# Designing a small binder for ClpC1

The target is ClpC1, the ATP-binding subunit of the ATP-dependent Clp protease from Micrococcaceae.

Target sequence: MFERFASDTRRIVGYAMDEARDSGDRRLGTEHLLLGALHEPTATGVLGVTLQQAHAAAACLDAAALQAVGLSVAGFEPTSKPAPGRKPPFSSGAKAVMATMVHRATRQHAKEITTADLLLSLLEREEQDPVTALLAAMNVDRDAVRQRLAAPL

Starting binder sequence: PPSPADRAEFAAAIEEQRSRPPPRRDRPLTEAERDDNDRLVAGFALFHRAGELTLSMARFTARYLQAQGYLGGLAEALRQ

Predicted starting complex, target first:
């Protein structure tokens, strides 16, 4: 699968695995693919946000959901180190993103699957998808990003 | 306190929902979707009352239920 990925795209998938493990999540989700992408300058430049902003937004979304039911993040013990281990499996949404980026590159007869293919596929996710919530929390203008990614150069 | 069966049930419910996108919010939940949410609410409340709810269980379940507009049911269960 990853043989067709450009080198930065391949790094992004590796970073997404690290993000999933660090958060204690058993599955690599669409939100982790976005976080992984923000390790690369191409993605931060196109999206207009930093990895630090994305981590803060993700934490705020979690805290707000818990607060809505009367709970605080401070009420939980904070630290288990992620177990060193196997690659976390992809969520169904993350699998769909991977399939879409491959299909897009193939339809365009591209030699490599690029970071732009990944980002465009993430932007296609439904309103209730975790990655869509994260983009919205950072006030990312999805249409402006699509236009930047569709333009050559 | 949660039994071994309760722990297995809640862990399985969380894993099952993490493997799927949340249901769409532009239509009513089906009976199966409501039953799945009720199991998550019950597990969450049980583990929270026992002092055994981890941050990972809590944040995933809360965000999943929030995406479906189901946090009201969870909030009510925790008040009991």

Every structure and outcome here is computed, and none has been confirmed by experiment.

## Around the target's Ala65 and Val69

Q: Briefly, what do P21D, Q66F and L74Y together do to predicted binding?

A: They impair it greatly. In the parent sequence, the best design so far, the binder's loop residue Pro21 grazes target Ser92, Gln66 in helix 3 grazes target Ala65, and Leu74 in helix 4 rests on target Val69. The variant cannot be placed reliably, so no single swap can be blamed.

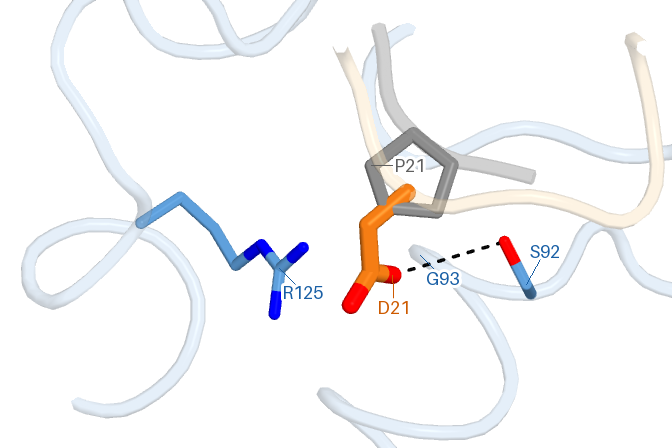
P21D near target Ser92, Gly93 and Arg125, with the old side chain gray, the new one orange and target residues blue. Each close-up shows one of several predicted models, with close polar atoms joined by dashes; some don't hold up in repeat predictions, and the text doesn't count them.

Q: True or false: the L74M variant is predicted to bind less tightly than the parent sequence.

A: True, it binds less tightly in the model. Binder Met74 meets target Val69 just as leucine did, so the contacts do not explain the drop. Branched leucine may fit this nonpolar spot better than flexible methionine.

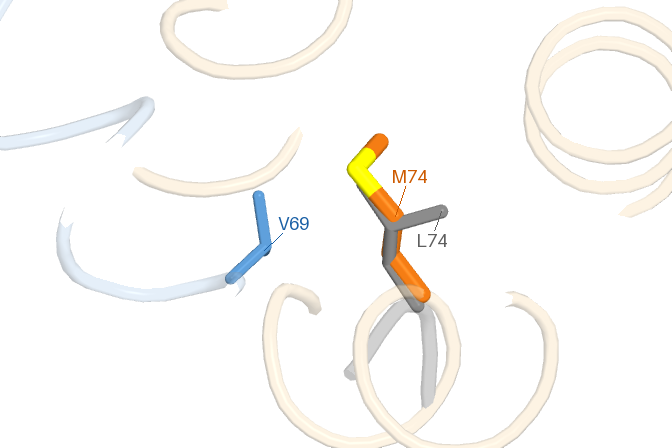
L74M beside target Val69.

## The start of binder helix 3

Q: Does S56N cost us anything in predicted binding?

A: No, it gains binding in the model. Binder Ser56 only brushes target Gly24 and Asp25, whereas Asn56 hydrogen-bonds to the backbone of target Ser23 and lies against Thr79. The longer amide probably reaches a partner that serine cannot. Binder Leu71 also picks up target Ala68. S56N joins the parent sequence.

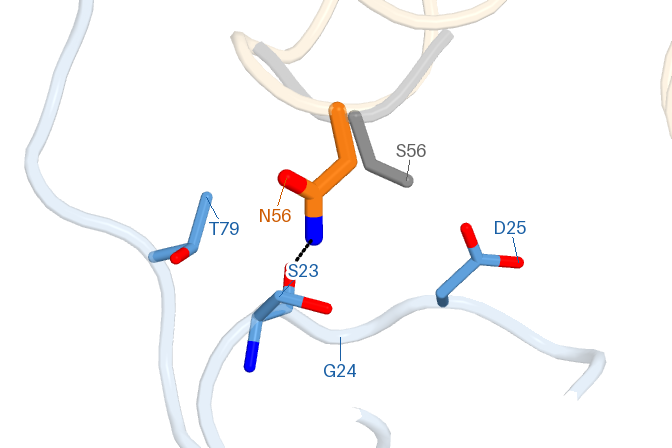
S56N among target Ser23, Gly24, Asp25 and Thr79.

Q: If the M57A variant were made, would it be expected to lose grip on the target?

A: No, its predicted grip stays about the same. Neither methionine nor alanine at this helix 3 position makes a lasting contact with the target, which likely explains the tolerance. The parent sequence keeps Met57.

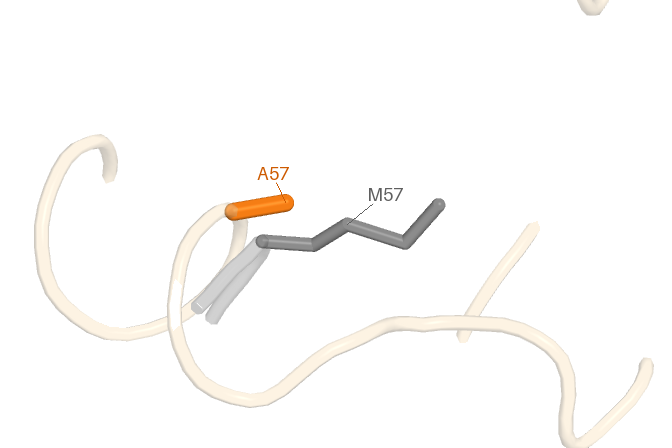
M57A, with no target residue close enough to draw.

## The nonpolar patch and its borders

Q: State how P21T, F44I, A58I and L78V together alter the predicted interaction.

A: It is greatly diminished, despite new contacts. Binder Thr21 hydrogen-bonds to target Ser92 and Arg125, while Ile58 in helix 3 and Val78 in helix 4 each touch more of the nonpolar patch, including target Leu71.

However, Ile44 in binder helix 2 gives up phenylalanine's contact with target Leu71, and binder Leu55 loses target Val73. The larger Ile58 may push its neighbours away, though no swap is isolated. Added contacts need not mean a better fit.

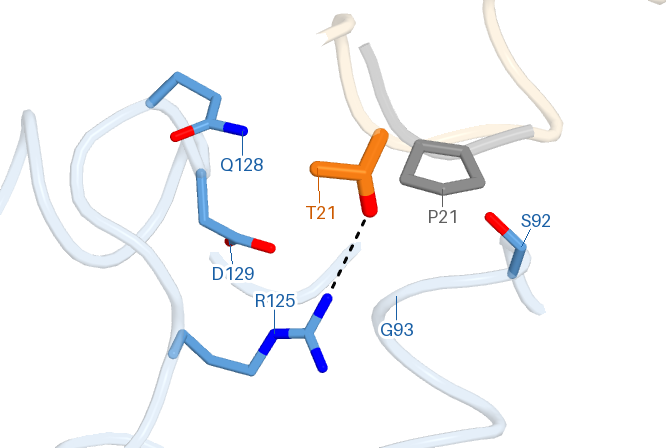
P21T with target Ser92, Arg125, Gln128 and Asp129.

Q: Briefly, what do R20Q, N56L and R63Y do to predicted binding?

A: They impair it severely, leaving no dependable binding arrangement. Binder Arg20, in a loop, only skims target Ser92, but the others remove polar links from helix 3. Leucine cannot copy Asn56's side-chain hydrogen bond to target Ser23, and tyrosine cannot form Arg63's salt bridge with target Asp62. Either loss could matter.

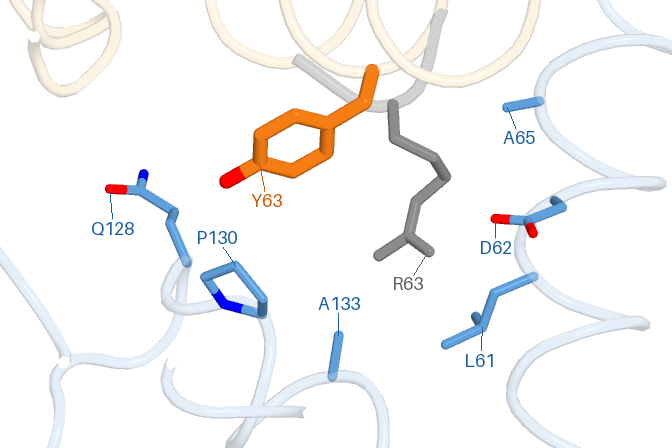
R63Y near target Leu61, Asp62 and Ala65.

Q: True or false: the variant with T54D, Y70R, G73P and A75L is predicted to bind less tightly than the parent sequence.

A: False; it is predicted to bind more tightly. In binder helix 4, Leu75 offers target Val69 more nonpolar surface than alanine did. Loop residue Asp54 grazes target Thr79 as well as Phe76, while binder positions 70 and 73 stay clear of the target.

Elsewhere, binder Asn56 gains a backbone hydrogen bond with target Thr79, and binder Gln66 and Ala67 settle against target Ala65 and Gln128, respectively. The credit cannot be divided, and all four swaps are carried forward.

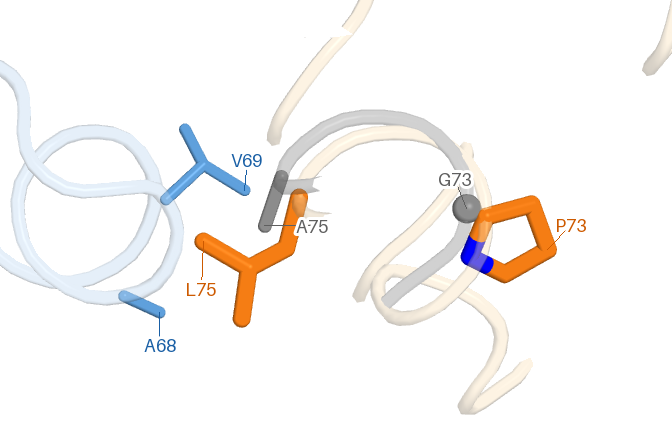
A75L and G73P near target Ala68 and Val69.

Q: Do F44W, L53I and R59K cost us anything in predicted binding?

A: Yes, some binding is lost in the model. Binder Trp44 still meets target Leu71, and Lys59 in helix 3 preserves arginine's hydrogen bond to target Ser23 and salt bridge with Asp62. But loop residue Ile53 only brushes target Phe76, which leucine sat firmly against, and some contacts elsewhere lapse. Side-chain shape may matter even in conservative swaps.

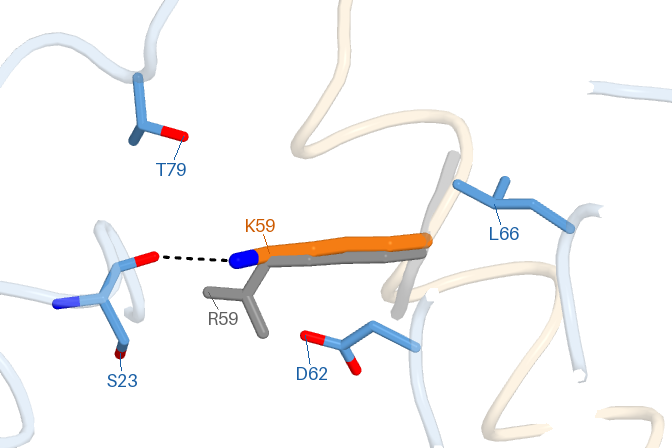
R59K with target Ser23, Asp62, Leu66 and Thr79.

Q: If a variant with L53W, F60N, Q66E and L78F were made, would it be expected to lose grip?

A: Yes, its predicted grip loosens drastically, and its position becomes uncertain. Binder Leu53 and Leu78 lie against target Phe76 and Val69, where bulky rings might not fit. In binder helix 3, Asn60 removes the ring covering target Asp25, and Glu66 brings a charge beside nonpolar target Ala65. Any of these could contribute.

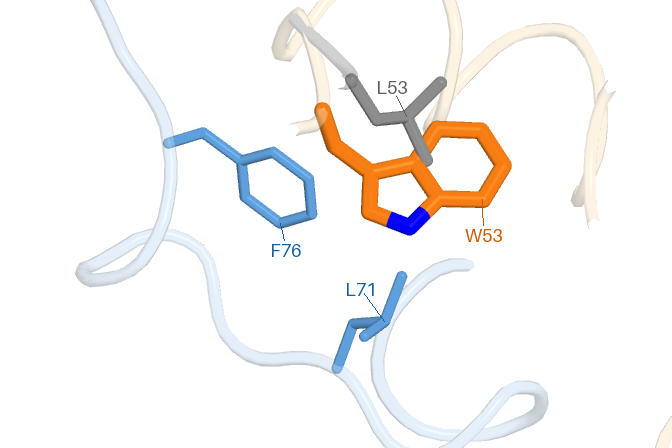
L53W beside target Leu71 and Phe76.

## Charged contacts and their nonpolar neighbours

Q: State how E15Y, R25S, F44M and R59Y alter the predicted interaction.

A: It is sharply diminished, and no trustworthy complex emerges. Glu15 in binder helix 1 pairs with target Arg27, and binder Arg59 with target Asp62; tyrosine can form neither salt bridge. Those losses seem likelier causes than shortening binder loop residue Arg25, which skims target Glu127, but replacing the Phe44 ring beside target Leu71 could also count.

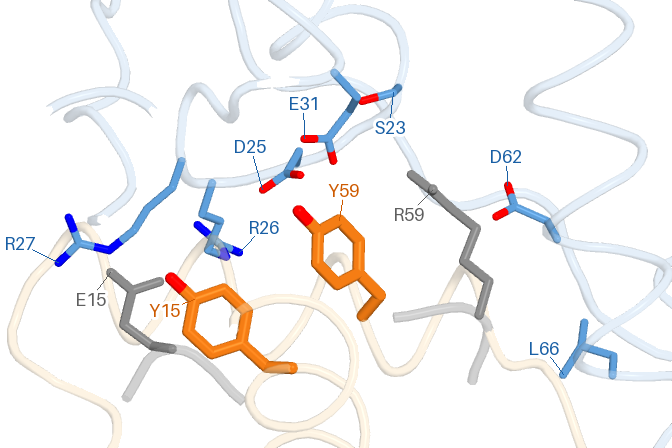
R59Y and E15Y laid onto the parent sequence's pose, near target Ser23, Arg26, Arg27 and Asp62.

Q: Briefly, what do F44W, H48N, R59H and A67Q do to predicted binding?

A: They impair it greatly, and the variant finds no convincing placement. Both helix 2 residues that meet target Leu71, binder Phe44 and His48, change at once. Histidine at binder position 59 is shorter than arginine and mostly uncharged, probably a poor partner for target Asp62. Gln67 also enlarges a small binder residue touching target Gln128.

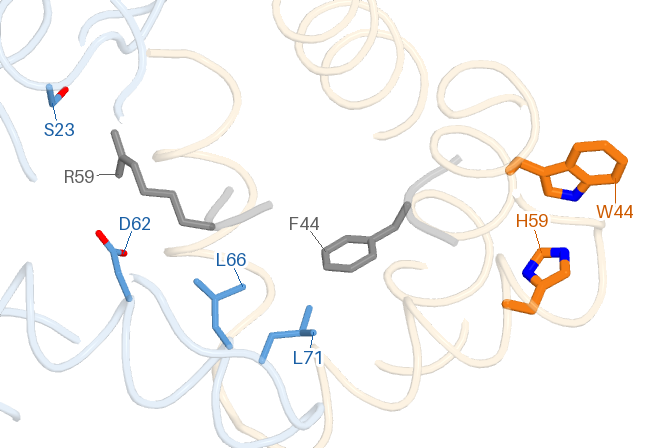
R59H and F44W laid onto the parent sequence's pose, near target Ser23, Asp62, Leu66 and Leu71.

Q: True or false: the variant with F60M, R63M and A67P is predicted to bind less tightly than the parent sequence.

A: True, its modelled binding is weaker. Binder Met60 still covers target Asp25, but Met63 loses arginine's salt bridge with target Asp62 and its contacts with target Leu61 and Ala65. Binder Pro67 hardly reaches target Gln128, and proline may distort helix 3. Binder His48 and Leu53 also slip off the nonpolar patch.

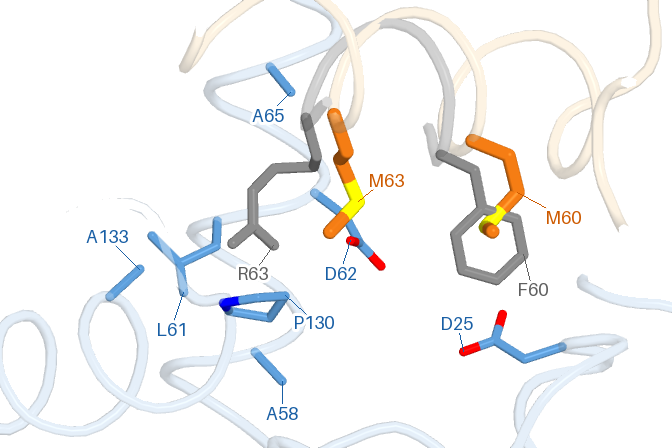
R63M and F60M near target Asp25, Leu61, Asp62 and Ala65.

Q: Do H48D, L55K, F60S and L71I cost us anything in predicted binding?

A: Yes, a great deal, and the model cannot dock the variant with confidence. Binder His48 meets target Leu71, and binder Leu55 nestles against target Val73 and Phe76. Burying charges at these nonpolar spots is probably costly. The binder's Ser60, facing target Asp25, and Ile71, facing target Val69, cannot be judged separately.

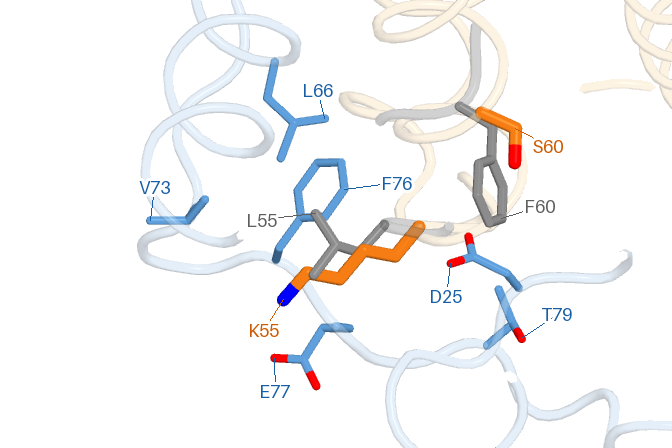
L55K and F60S near target Asp25, Val73 and Phe76.

## The binder's loops and helix 3

Q: If a variant with E15T, R20I, D54W and A62E were made, would it be expected to lose grip?

A: Yes, its predicted grip loosens greatly, with no reliable structure to inspect. Binder Thr15 cannot keep the salt bridge with target Arg27, and binder Glu62 puts a larger, charged group where alanine meets target Ala65. The binder's loops change too: Arg20 bonds through backbone to target Ser92, and Asp54 skims target Phe76 and Thr79. The cause stays unresolved.

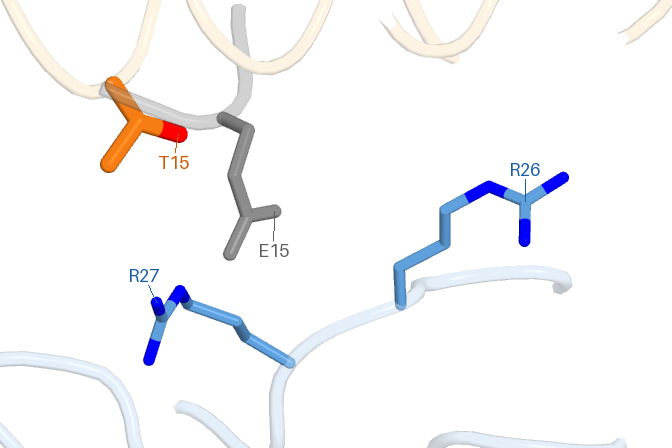
E15T laid onto the parent sequence's pose, beside target Arg26 and Arg27.

Q: State how P22E, D54A and L71G alter the predicted interaction.

A: It is strongly diminished, and the binder's placement is in doubt. Binder Pro22 leans on target Gln128 with a backbone hydrogen bond, and its ring may brace that loop. Glycine at binder position 71 removes the side chain touching target Val69 and could loosen helix 4. Binder Asp54 makes only glancing contact, though its swap cannot be cleared.

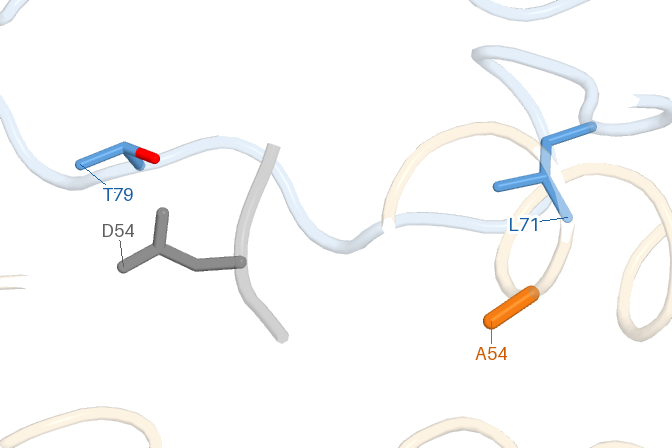
D54A laid onto the parent sequence's pose, near target Leu71 and Thr79.

Q: Briefly, what do F44L, N56V, R63K and L71I do to predicted binding?

A: They impair it. Binder Leu44 no longer reaches target Leu71. Binder Val56 still touches target Gly24 and Thr79 but lacks asparagine's hydrogen bonds. Binder Lys63 keeps the salt bridge with target Asp62 while losing target Leu61, and binder Ile71 adds target Ala68. The losses apparently outweigh that gain.

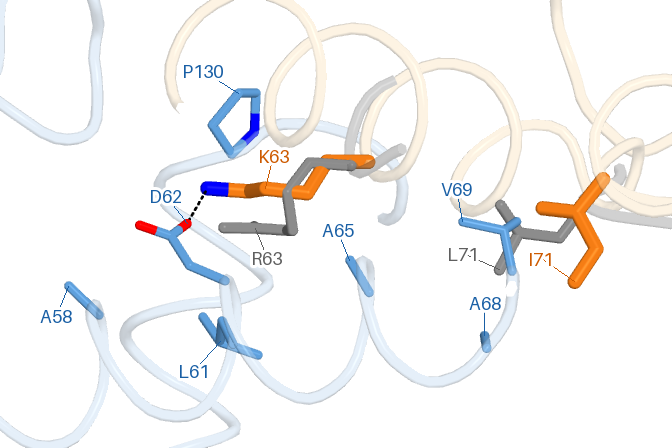
R63K and L71I near target Leu61, Asp62, Ala65, Ala68 and Val69.

Q: True or false: the variant with S19L, F60K and Q66Y is predicted to bind less tightly than the parent sequence.

A: False; its predicted binding is tighter. Where phenylalanine merely covered target Asp25, binder Lys60 adds a salt bridge and hydrogen-bonds to the backbone of target Gly24. Binder Tyr66 spreads across target Ala65 and Ala68, and Leu19 in helix 1 trades a backbone bond with target Ser92 for contact with target Arg27.

Binder Arg59 loses its salt bridge with target Asp62, though it pairs with Asp25 in this design. Better charge matching and broader nonpolar contact plausibly both help. All three swaps are kept.

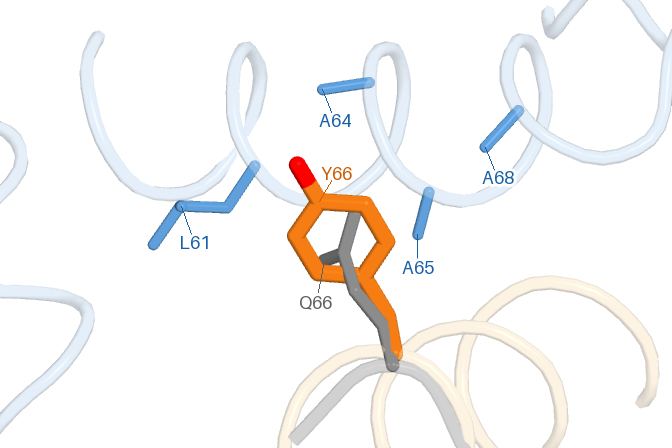
Q66Y near target Leu61, Ala64, Ala65 and Ala68.

## The whole interface

The best design overall combines S19L, T54D, S56N, F60K, Q66Y, Y70R, G73P and A75L. It has a confidently modelled interface and is predicted to bind far better than the start.

Final binder sequence: PPSPADRAEFAAAIEEQRLRPPPRRDRPLTEAERDDNDRLVAGFALFHRAGELDLNMARKTARYLYAQGRLGPLLEALRQ

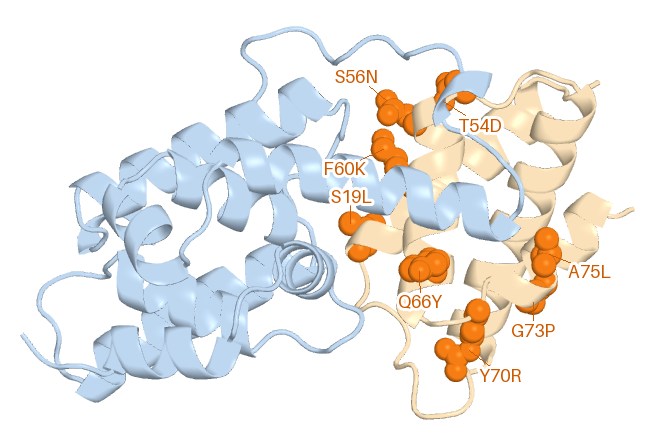
The final complex, with the target pale blue, the binder pale orange and side chains that differ from the start as orange spheres.

The predictions favor close nonpolar cover of the target's hydrophobic patch. Binder leucines 71, 74, 75 and 78 surround target Val69, while binder Phe44 and His48 meet target Leu71. Binder Leu53, Leu55 and the small Ala58 face target Phe76, and binder Ala62 and Tyr66 cover target Ala65.

Beside this patch, they favor matched polar groups: binder Arg59 and Lys60 at target Asp25, binder Arg63 at target Asp62, and a hydrogen-bonding asparagine at binder position 56. Farther along, binder Glu15, Arg18 and Arg25 pair with target Arg27, Glu31 and Glu127, respectively, and binder Pro22 rests on target Gln128.

The predictions disfavor charges on the nonpolar patch, lost salt bridges, nonpolar residues at binder position 56 and methionine at 74. Most of these preferences are inferred from grouped swaps, so the evidence is most direct for Asn56 and Leu74.